Client: The target is the divalent-cation tolerance protein CutA from Thermococcus sp.: MEMILVYTTFPDMETARRIVGELVKKRIIACANLREHDALYIENGDVVEREEIGALIKTEVGKWKELKEEIRRMHPYKTPLLMRIDVDRVNHEYIEWMEKVLG

The starting binder is a nanobody, numbered sequentially along its chain: QVQLQESGGGLVQAGGSLRLSCAAAGRTISDFMMGWFRQAPGKEREFVGTMQPYDGNTYYADSVKGRFIISRDNAKNTVYLQMNSLKPEDTAVYYCAALDVSRRTRKALTYWGQGTQVTVSS

Predicted starting complex, target first:
């Protein structure tokens, strides 16, 4: 198993919990960490702040295609961020746990 | 702000069909991810389905997939839930929800209707 992290964001916690919950139930992801954060960016020449939910998803490389497809179907944004980070090393006990939960 | 009004609930026999409407006023439904939720007595509110604002793609809970269809009429600013092959387990108060995806505000807001009762008798 090759572990990957996938980062995406949601507009609010209820949406994040619902979509992530579905992904866990379908065994597409092993788990996700959900955190509130402020997003700062330029809009009309000004720095604006928006509250969002960051989701750090933990899964394996074989689930990547299915994860992308499910996010496209469920995510409220037309073009949500989906950033994949390949994990070089992880403790083997965590991989064993992930193999159990991903089936 | 957007105001949502559900209608079309009622009593129906198992195996029957019912169409719910959610009329929106104040803002266009294209600013929102529109959704349907339901709450049976003594249970938590559960997700039924959503429609993406831009392309109209729908996503449904497994319990209703293949039986319920979300659609919309932009000219009437209204979203529908067509419920087919109804079961007693579908008995609940059904709520329309609008999640504001326009990023106009610091915090994304969800607006809720007052709900409409659906009762499916065996």
């Amino acid at each position: 198993m090759e572990m990957i992290l996938v980062y995406t964001t949601f507009p609010d916690m209820e949406t994040a919990r619902r979509i992530v919950g579905e992904l866990v139930k379908k065994r597409i992801i092993a788990c996700a960490n959900l955190r509130e954060h402020d997003a700062l960016y330029i809009e009309n020449g000004d720095v604006v702040e928006r509250e969002e939910i960051g989701a750090l998803i933990k899964t394996e490389v074989g689930k990547w295609k299915e994860l992308k497809e499910e996010i496209r179907r469920m995510h409220p944004y037309k073009t949500p961020l989906l950033m994949r980070i390949d994990v070089d090393r992880v403790n083997h006990e965590y991989i064993e746990w992930m193999e159990k939960v991903l089936g | 702000q957007v105001q949502l009004q559900e209608s079309g609930g009622g009593l129906v026999q198992a195996g029957g069909s019912l169409r719910l409407s959610c009329a929106a006023a104040g803002r266009t439904i294209s600013d929102f991810m529109m959704g349907w939720f339901r709450q049976a007595p003594g249970k938590e509110r559960e997700f039924v389905g959503t429609m993406q604002p831009y392309d109209g793609n729908t996503y449904y809970a497994d319990s209703v997939k293949g039986r319920f269809i979300i659609s919309r009429d932009n000219a009437k600013n209204t979203v529908y839930l067509q419920m087919n092959s109804l079961k007693p387990e579908d008995t609940a108060v059904y709520y329309c929800a609008a999640l504001d995806v326009s990023r106009r505000t610091r915090k994304a807001l969800t607006y809720w209707g007052q709900g409409t009762q659906v009762t499916v008798s065996s």

Where does it sit?

Consultant: All structures and binding changes here are computed, not measured. The nanobody spans two target helices, the loop around Pro76 and neighboring acidic strands. Its CDR2 meets the helices and loop, while Arg106 in CDR3 forms salt bridges with target Asp38, Glu49 and Glu51.

Client: What does Y59K do in the first round?

Consultant: It is predicted to weaken binding. The CDR2 tyrosine hydrogen-bonds to target Glu22 and Lys26 and rests against Arg73 and Met74. Lysine forms a salt bridge with Glu22, but loses the Arg73 contact and brings positive charge near Lys26, which probably outweighs the gain.

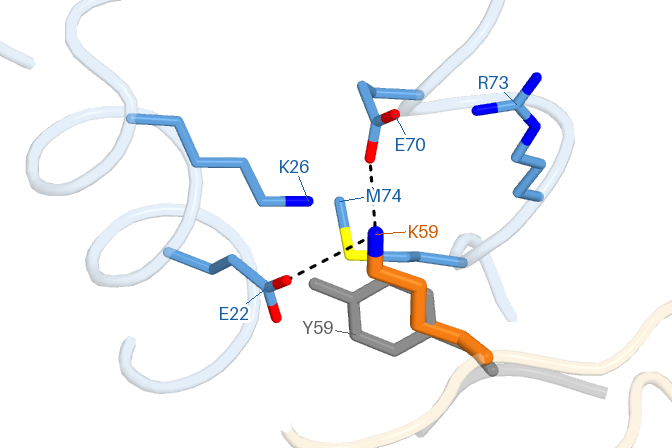
Y59K near target Glu22, Lys26, Arg73 and Met74, with the old side chain gray, the new orange and target residues blue. Here and below, any dashes link polar atoms that lie close in one sampled model; the text follows the consensus of the predictions, so the two can differ.

Client: What about Y59V, R104W and A108V together?

Consultant: Predicted binding is much weaker, with no reliable placement of the nanobody. Valine lacks binder Tyr59's reach and hydroxyl. In CDR3, Arg104 only grazes target Arg50, and Ala108 lies against target Pro11, where extra bulk may not fit. Any of these changes could be responsible.

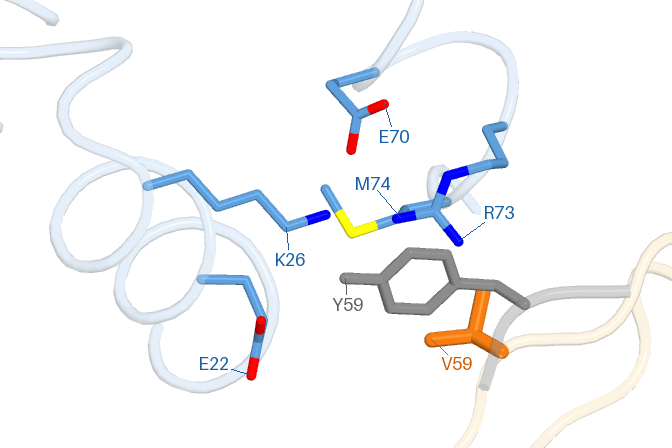
Y59V with target Glu22, Lys26, Arg73 and Met74.

Client: And Q52W, R103H and T110N?

Consultant: They are expected to reduce affinity greatly, and the pose becomes uncertain. Binder Gln52 hydrogen-bonds to the target backbone at Arg72 and His75, where tryptophan may be too large. Binder Arg103 has a salt bridge to target Glu52 that histidine is unlikely to keep, while Thr110 merely brushes target Asp12.

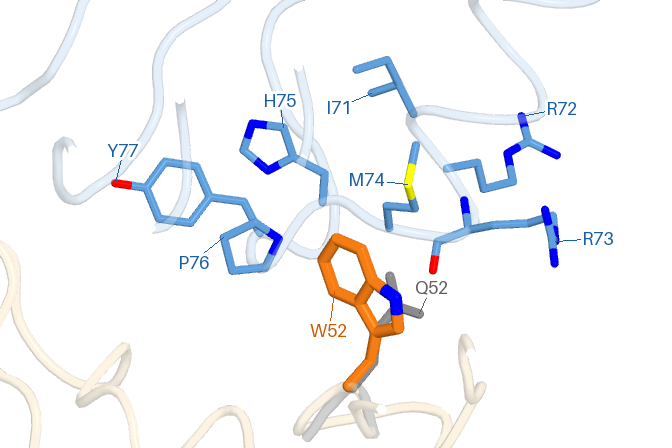
Q52W, overlaid on the earlier pose, near target Arg72 and His75.

Client: How does N57S fare?

Consultant: Predicted binding is about the same. Neither side chain at this CDR2 position makes lasting contact with the target.

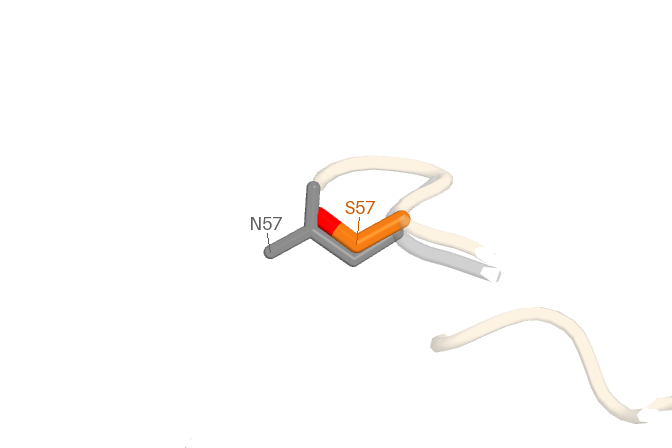
N57S, with no target residue close enough to draw.

Client: What does R103Q do?

Consultant: It is predicted to leave binding essentially unchanged. Glutamine keeps the backbone hydrogen bond to target Arg50 but loses the Glu52 salt bridge and Tyr77 contact, suggesting that those add little.

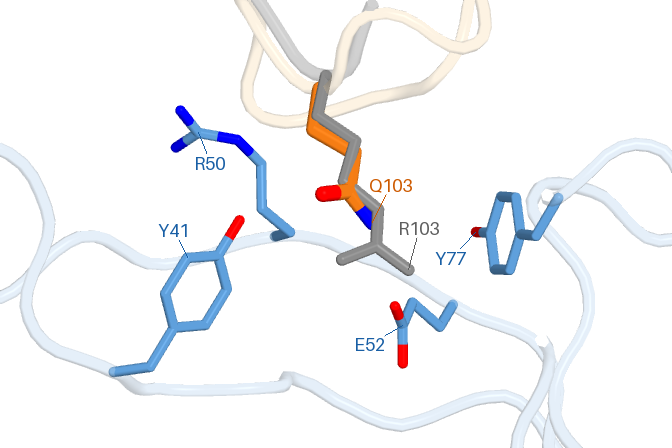
R103Q with target Arg50, Glu52 and Tyr77.

Client: And T110N alone?

Consultant: Little change in affinity is expected. Asparagine trades a faint contact with target Asp12 for a hydrogen bond to Glu14, perhaps no better than bonding to water. The starting design remains the running best.

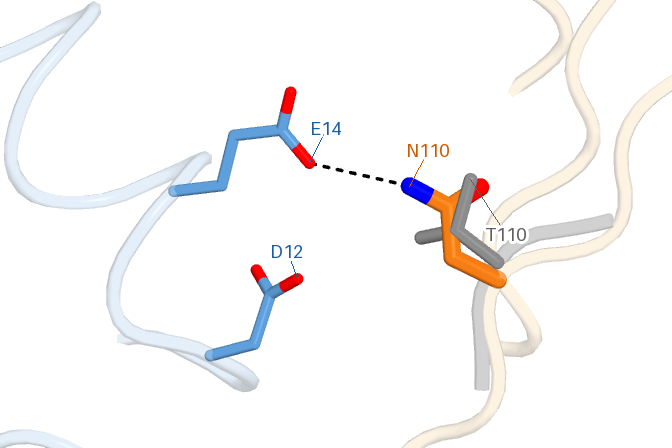
T110N with target Asp12 and Glu14.

Client: What happens with T50M?

Consultant: It is predicted to strengthen binding and becomes the running best. Both side chains at this CDR2 position only skim target Arg18, so the effect seems indirect. Binder Thr58 gains a backbone hydrogen bond to target Arg73, and binder Tyr59 settles against Arg18, giving up Lys26 and Arg73. Binder Leu99 loosens from target Pro76. The larger methionine may reseat the loop.

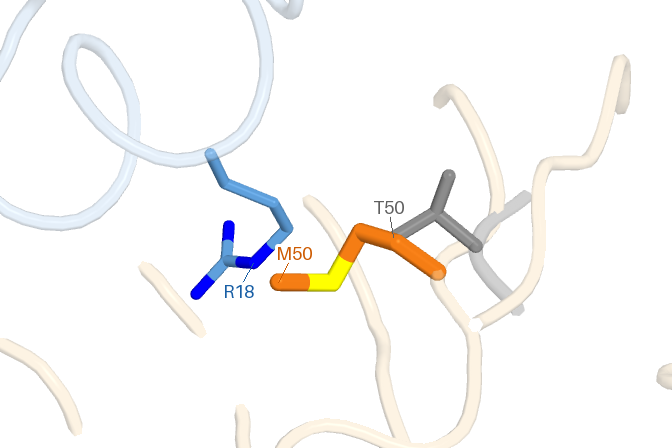
T50M beside target Arg18.

Client: What does P53Y do on that background?

Consultant: Predicted binding is weaker. Proline scarcely reaches target Pro76, and tyrosine adds only a glancing contact with Lys78. The new contacts of binder Thr58 and Tyr59 disappear, as does Gln52's bond to target Arg72. Proline's rigidity may hold CDR2 in shape.

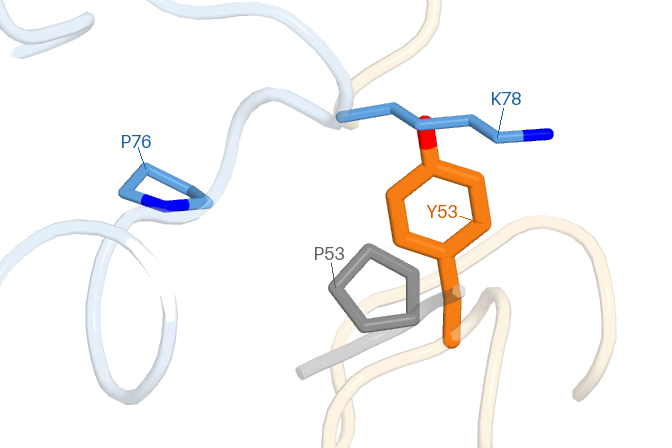
P53Y near target Pro76 and Lys78.

Client: How about P53S, L99G and T105V?

Consultant: They are predicted to weaken binding sharply, leaving no dependable pose. Binder Pro53 and Leu99 touch the target only lightly, and Thr105 bonds to target Arg50 through its backbone. Serine and glycine might make the loops too flexible, but the effects cannot be separated.

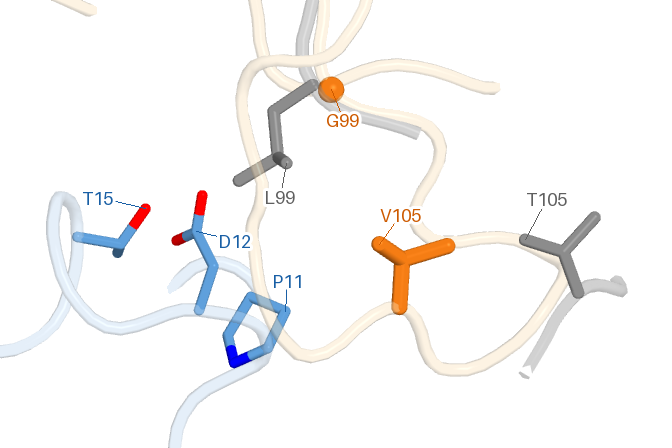
L99G and T105V, overlaid on the earlier pose, with target Pro11, Asp12 and Thr15.

Client: And Y54R, L99F and R104Y?

Consultant: Predicted binding is far weaker, again without a trustworthy pose. Binder Tyr54 lies against target Tyr77 and Lys78, and that lysine could repel an arginine. The other changes put aromatic rings at lightly engaged CDR3 positions and may share the blame.

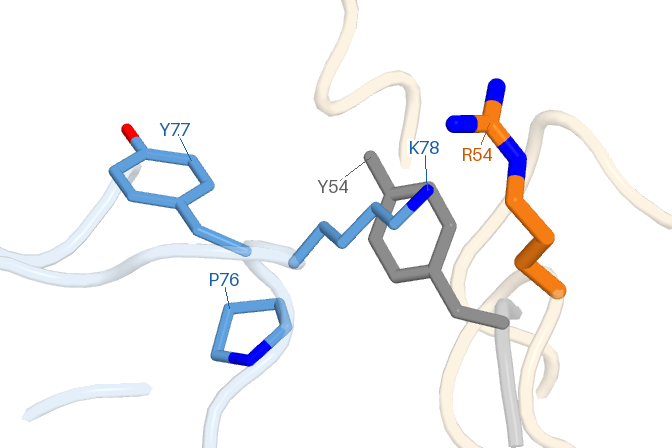
Y54R, overlaid on the earlier pose, with target Pro76, Tyr77 and Lys78.

Client: What does M33N bring?

Consultant: It is expected to enhance affinity and joins T50M in the running best. This CDR1 methionine rests on target Pro76. Asparagine keeps that contact and hydrogen-bonds to the proline's backbone, plausibly satisfying an available carbonyl. Binder Val101 also gains contact with target Pro11, and binder Arg103 with target Arg50.

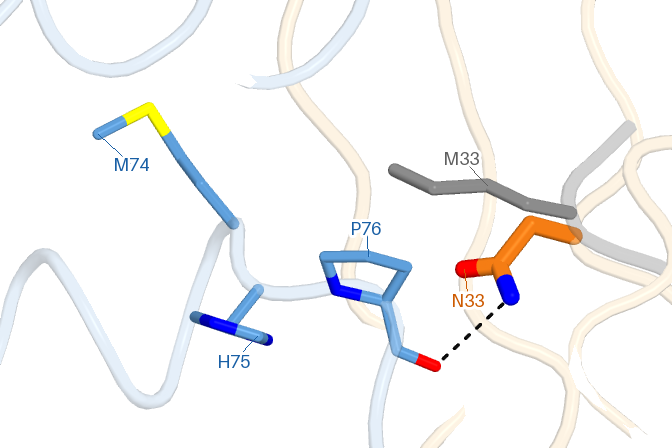
M33N with target Met74, His75 and Pro76.

Client: How does N57S behave now?

Consultant: Predicted binding holds about level. The position now touches target Arg73, but serine does so just as asparagine does.

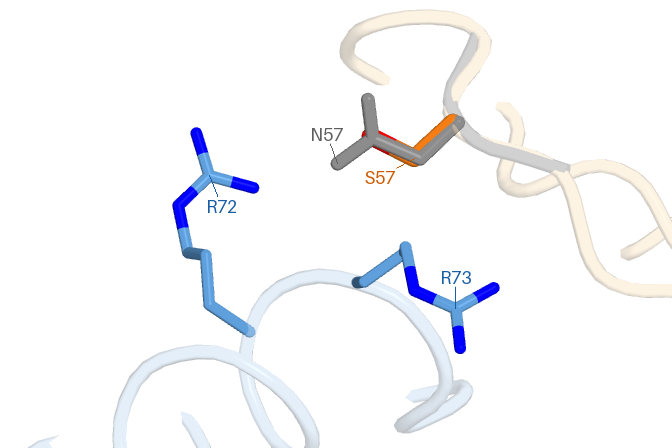
N57S near target Arg72 and Arg73.

Client: And Q52N?

Consultant: Affinity is expected to stay similar. Binder Gln52 now hydrogen-bonds to the target backbone at Arg72, Arg73 and His75, whereas the shorter asparagine hardly reaches Arg73. The contacts do not explain why that loss costs so little.

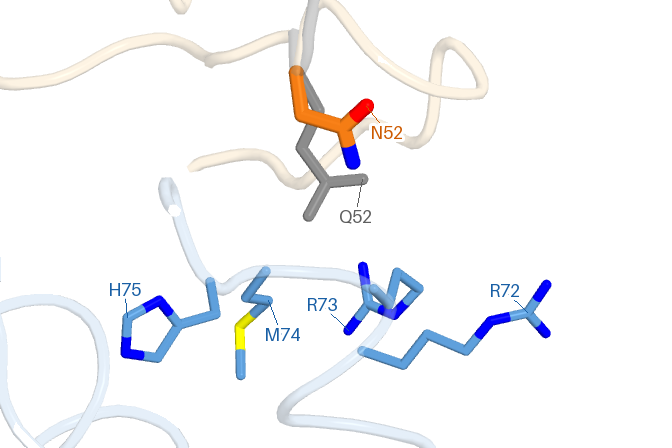
Q52N with target Arg72, Arg73 and His75.

Client: What about L99H?

Consultant: It is predicted to make little difference to binding. Histidine replaces leucine's faint contacts by leaning on target Pro11 and hydrogen-bonding to Asp12. The backbones of binder Val101 and Ser102 gain bonds to target Arg50, but binder Arg103 loses its bonds to Arg50 and Tyr77, so the exchanges may cancel.

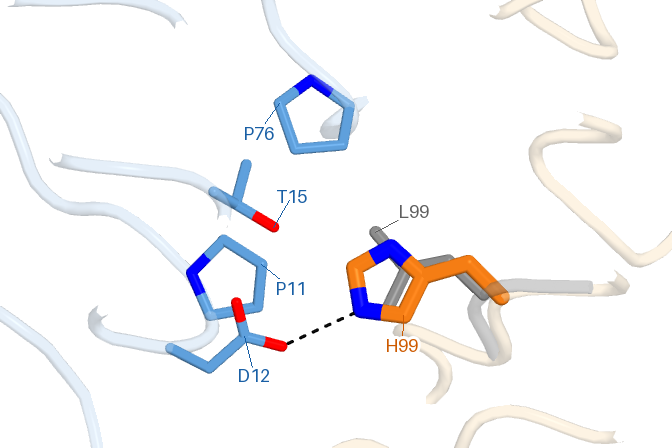
L99H with target Pro11, Asp12, Thr15 and Pro76.

Client: And T105R?

Consultant: Predicted binding is much as before. Either residue bonds to target Arg50 through its backbone, so the side chain may matter little. Binder Val101 and Ser102 again take over Arg50 from Arg103, which shifts toward target Tyr41. The running best still carries only T50M and M33N.

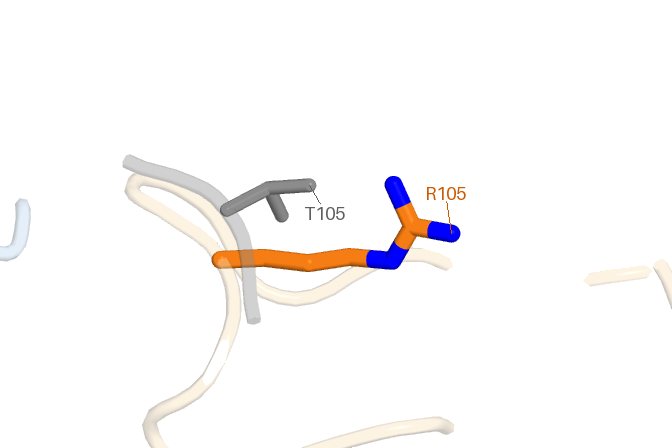
T105R, with no target residue close enough to draw.

Client: What do Q52N, T58S and T105L do together?

Consultant: They are predicted to strengthen binding, and all enter the running best. Binder Asn52 gives up glutamine's hydrogen bonds, while Ser58 and Leu105 keep their backbone bonds to target Arg73 and Arg50. The backbones of binder Val101 and Ser102 engage Arg50, and Arg103's now bonds to target Tyr41. Since Q52N alone and a similar CDR3 shift with T105R bring no predicted gain, no single change can be credited.

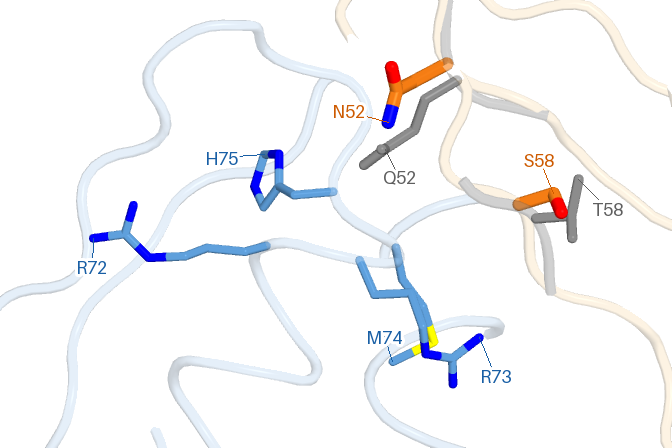
Q52N and T58S with target Arg72, Arg73, Met74 and His75.

Client: How do Y54A, L105S and K107R fare?

Consultant: They are expected to reduce affinity substantially. Binder Tyr54 lies along target Tyr77 and Lys78 and hydrogen-bonds to the backbone of Pro76 and Lys78, nearly all of which alanine loses. Binder Ser105 keeps its backbone bond and Arg107 adds a salt bridge to target Glu51, but Val101 and Ser102 release target Arg50. The missing ring is a plausible, unisolated cause.

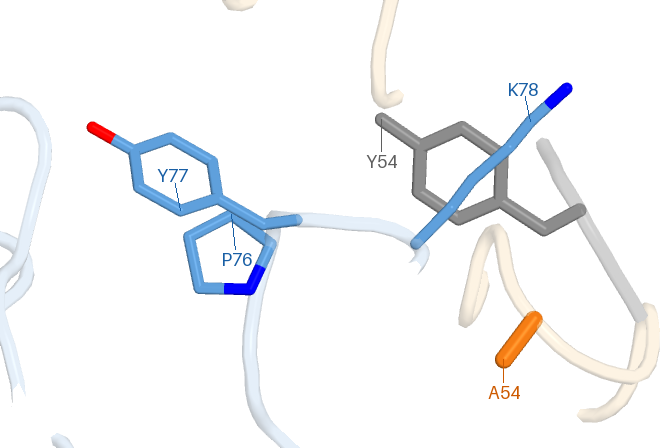
Y54A with target Pro76, Tyr77 and Lys78.

Client: What about V101W?

Consultant: Predicted binding is much weaker. Tryptophan keeps this CDR3 valine's contacts with target Pro11, Tyr77 and Arg50, and also touches Pro76 and bonds to its backbone. Binder Tyr54 loses its own bond there, so the large ring may crowd an already occupied spot.

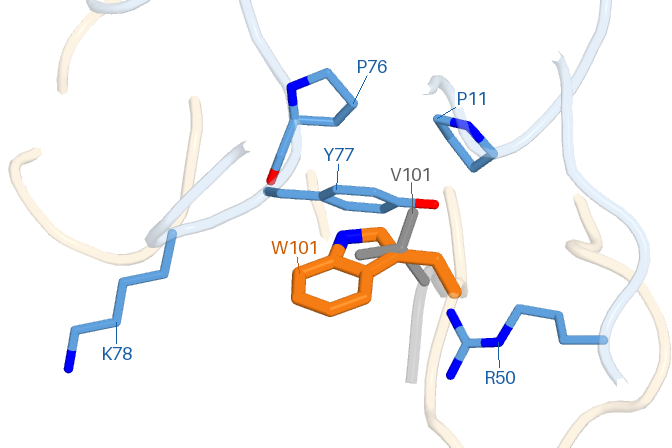
V101W with target Pro11, Arg50, Pro76 and Tyr77.

Client: And S58A, Y59R and S102A?

Consultant: They are predicted to weaken binding severely, with no credible pose. Both binder serines bond through their backbones, which alanine could also do. Binder Tyr59 now hydrogen-bonds to target Arg18 and covers Ile19 and Met74, so arginine might meet repulsion and fit that greasy patch poorly. Its share is uncertain.

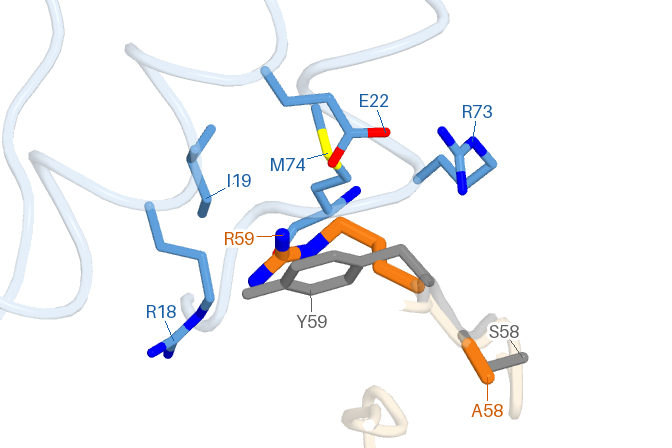
Y59R and S58A, overlaid on the earlier pose, with target Arg18, Ile19, Arg73 and Met74.

Client: Which design is best overall?

Consultant: The one carrying M33N, T50M, Q52N, T58S and T105L, with a confidently modelled interface and much stronger predicted binding than the start: QVQLQESGGGLVQAGGSLRLSCAAAGRTISDFNMGWFRQAPGKEREFVGMMNPYDGNSYYADSVKGRFIISRDNAKNTVYLQMNSLKPEDTAVYYCAALDVSRRLRKALTYWGQGTQVTVSS

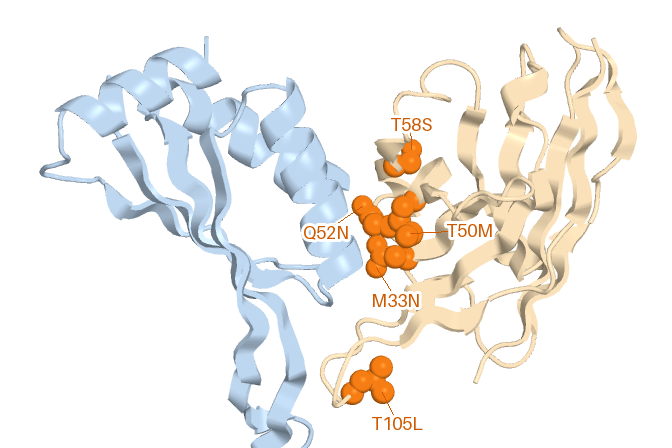
The final complex, with the target pale blue, the binder pale orange and changed side chains as orange spheres.

Client: So what does this target want from a binder?

Consultant: The predictions favor tyrosine at binder position 59, against target Arg18, Ile19 and Met74, and at 54, along the Pro76 to Lys78 loop. They favor asparagine at 33 to bond with target Pro76, methionine at 50, proline at 53 and a compact valine at 101.

CDR3 holds target Arg50 through its backbone, and positions 103 and 105 tolerate different side chains. Binder Arg106 pairs with target Asp38, Glu49 and Glu51 in both the starting and final designs, though no round tests it.

The predictions argue against positive charge at 59, tyrosine at 53 and tryptophan at 101, and, less certainly, against replacing Tyr54. An added hydrogen bond or salt bridge does not by itself promise stronger predicted binding, especially when it displaces existing contacts.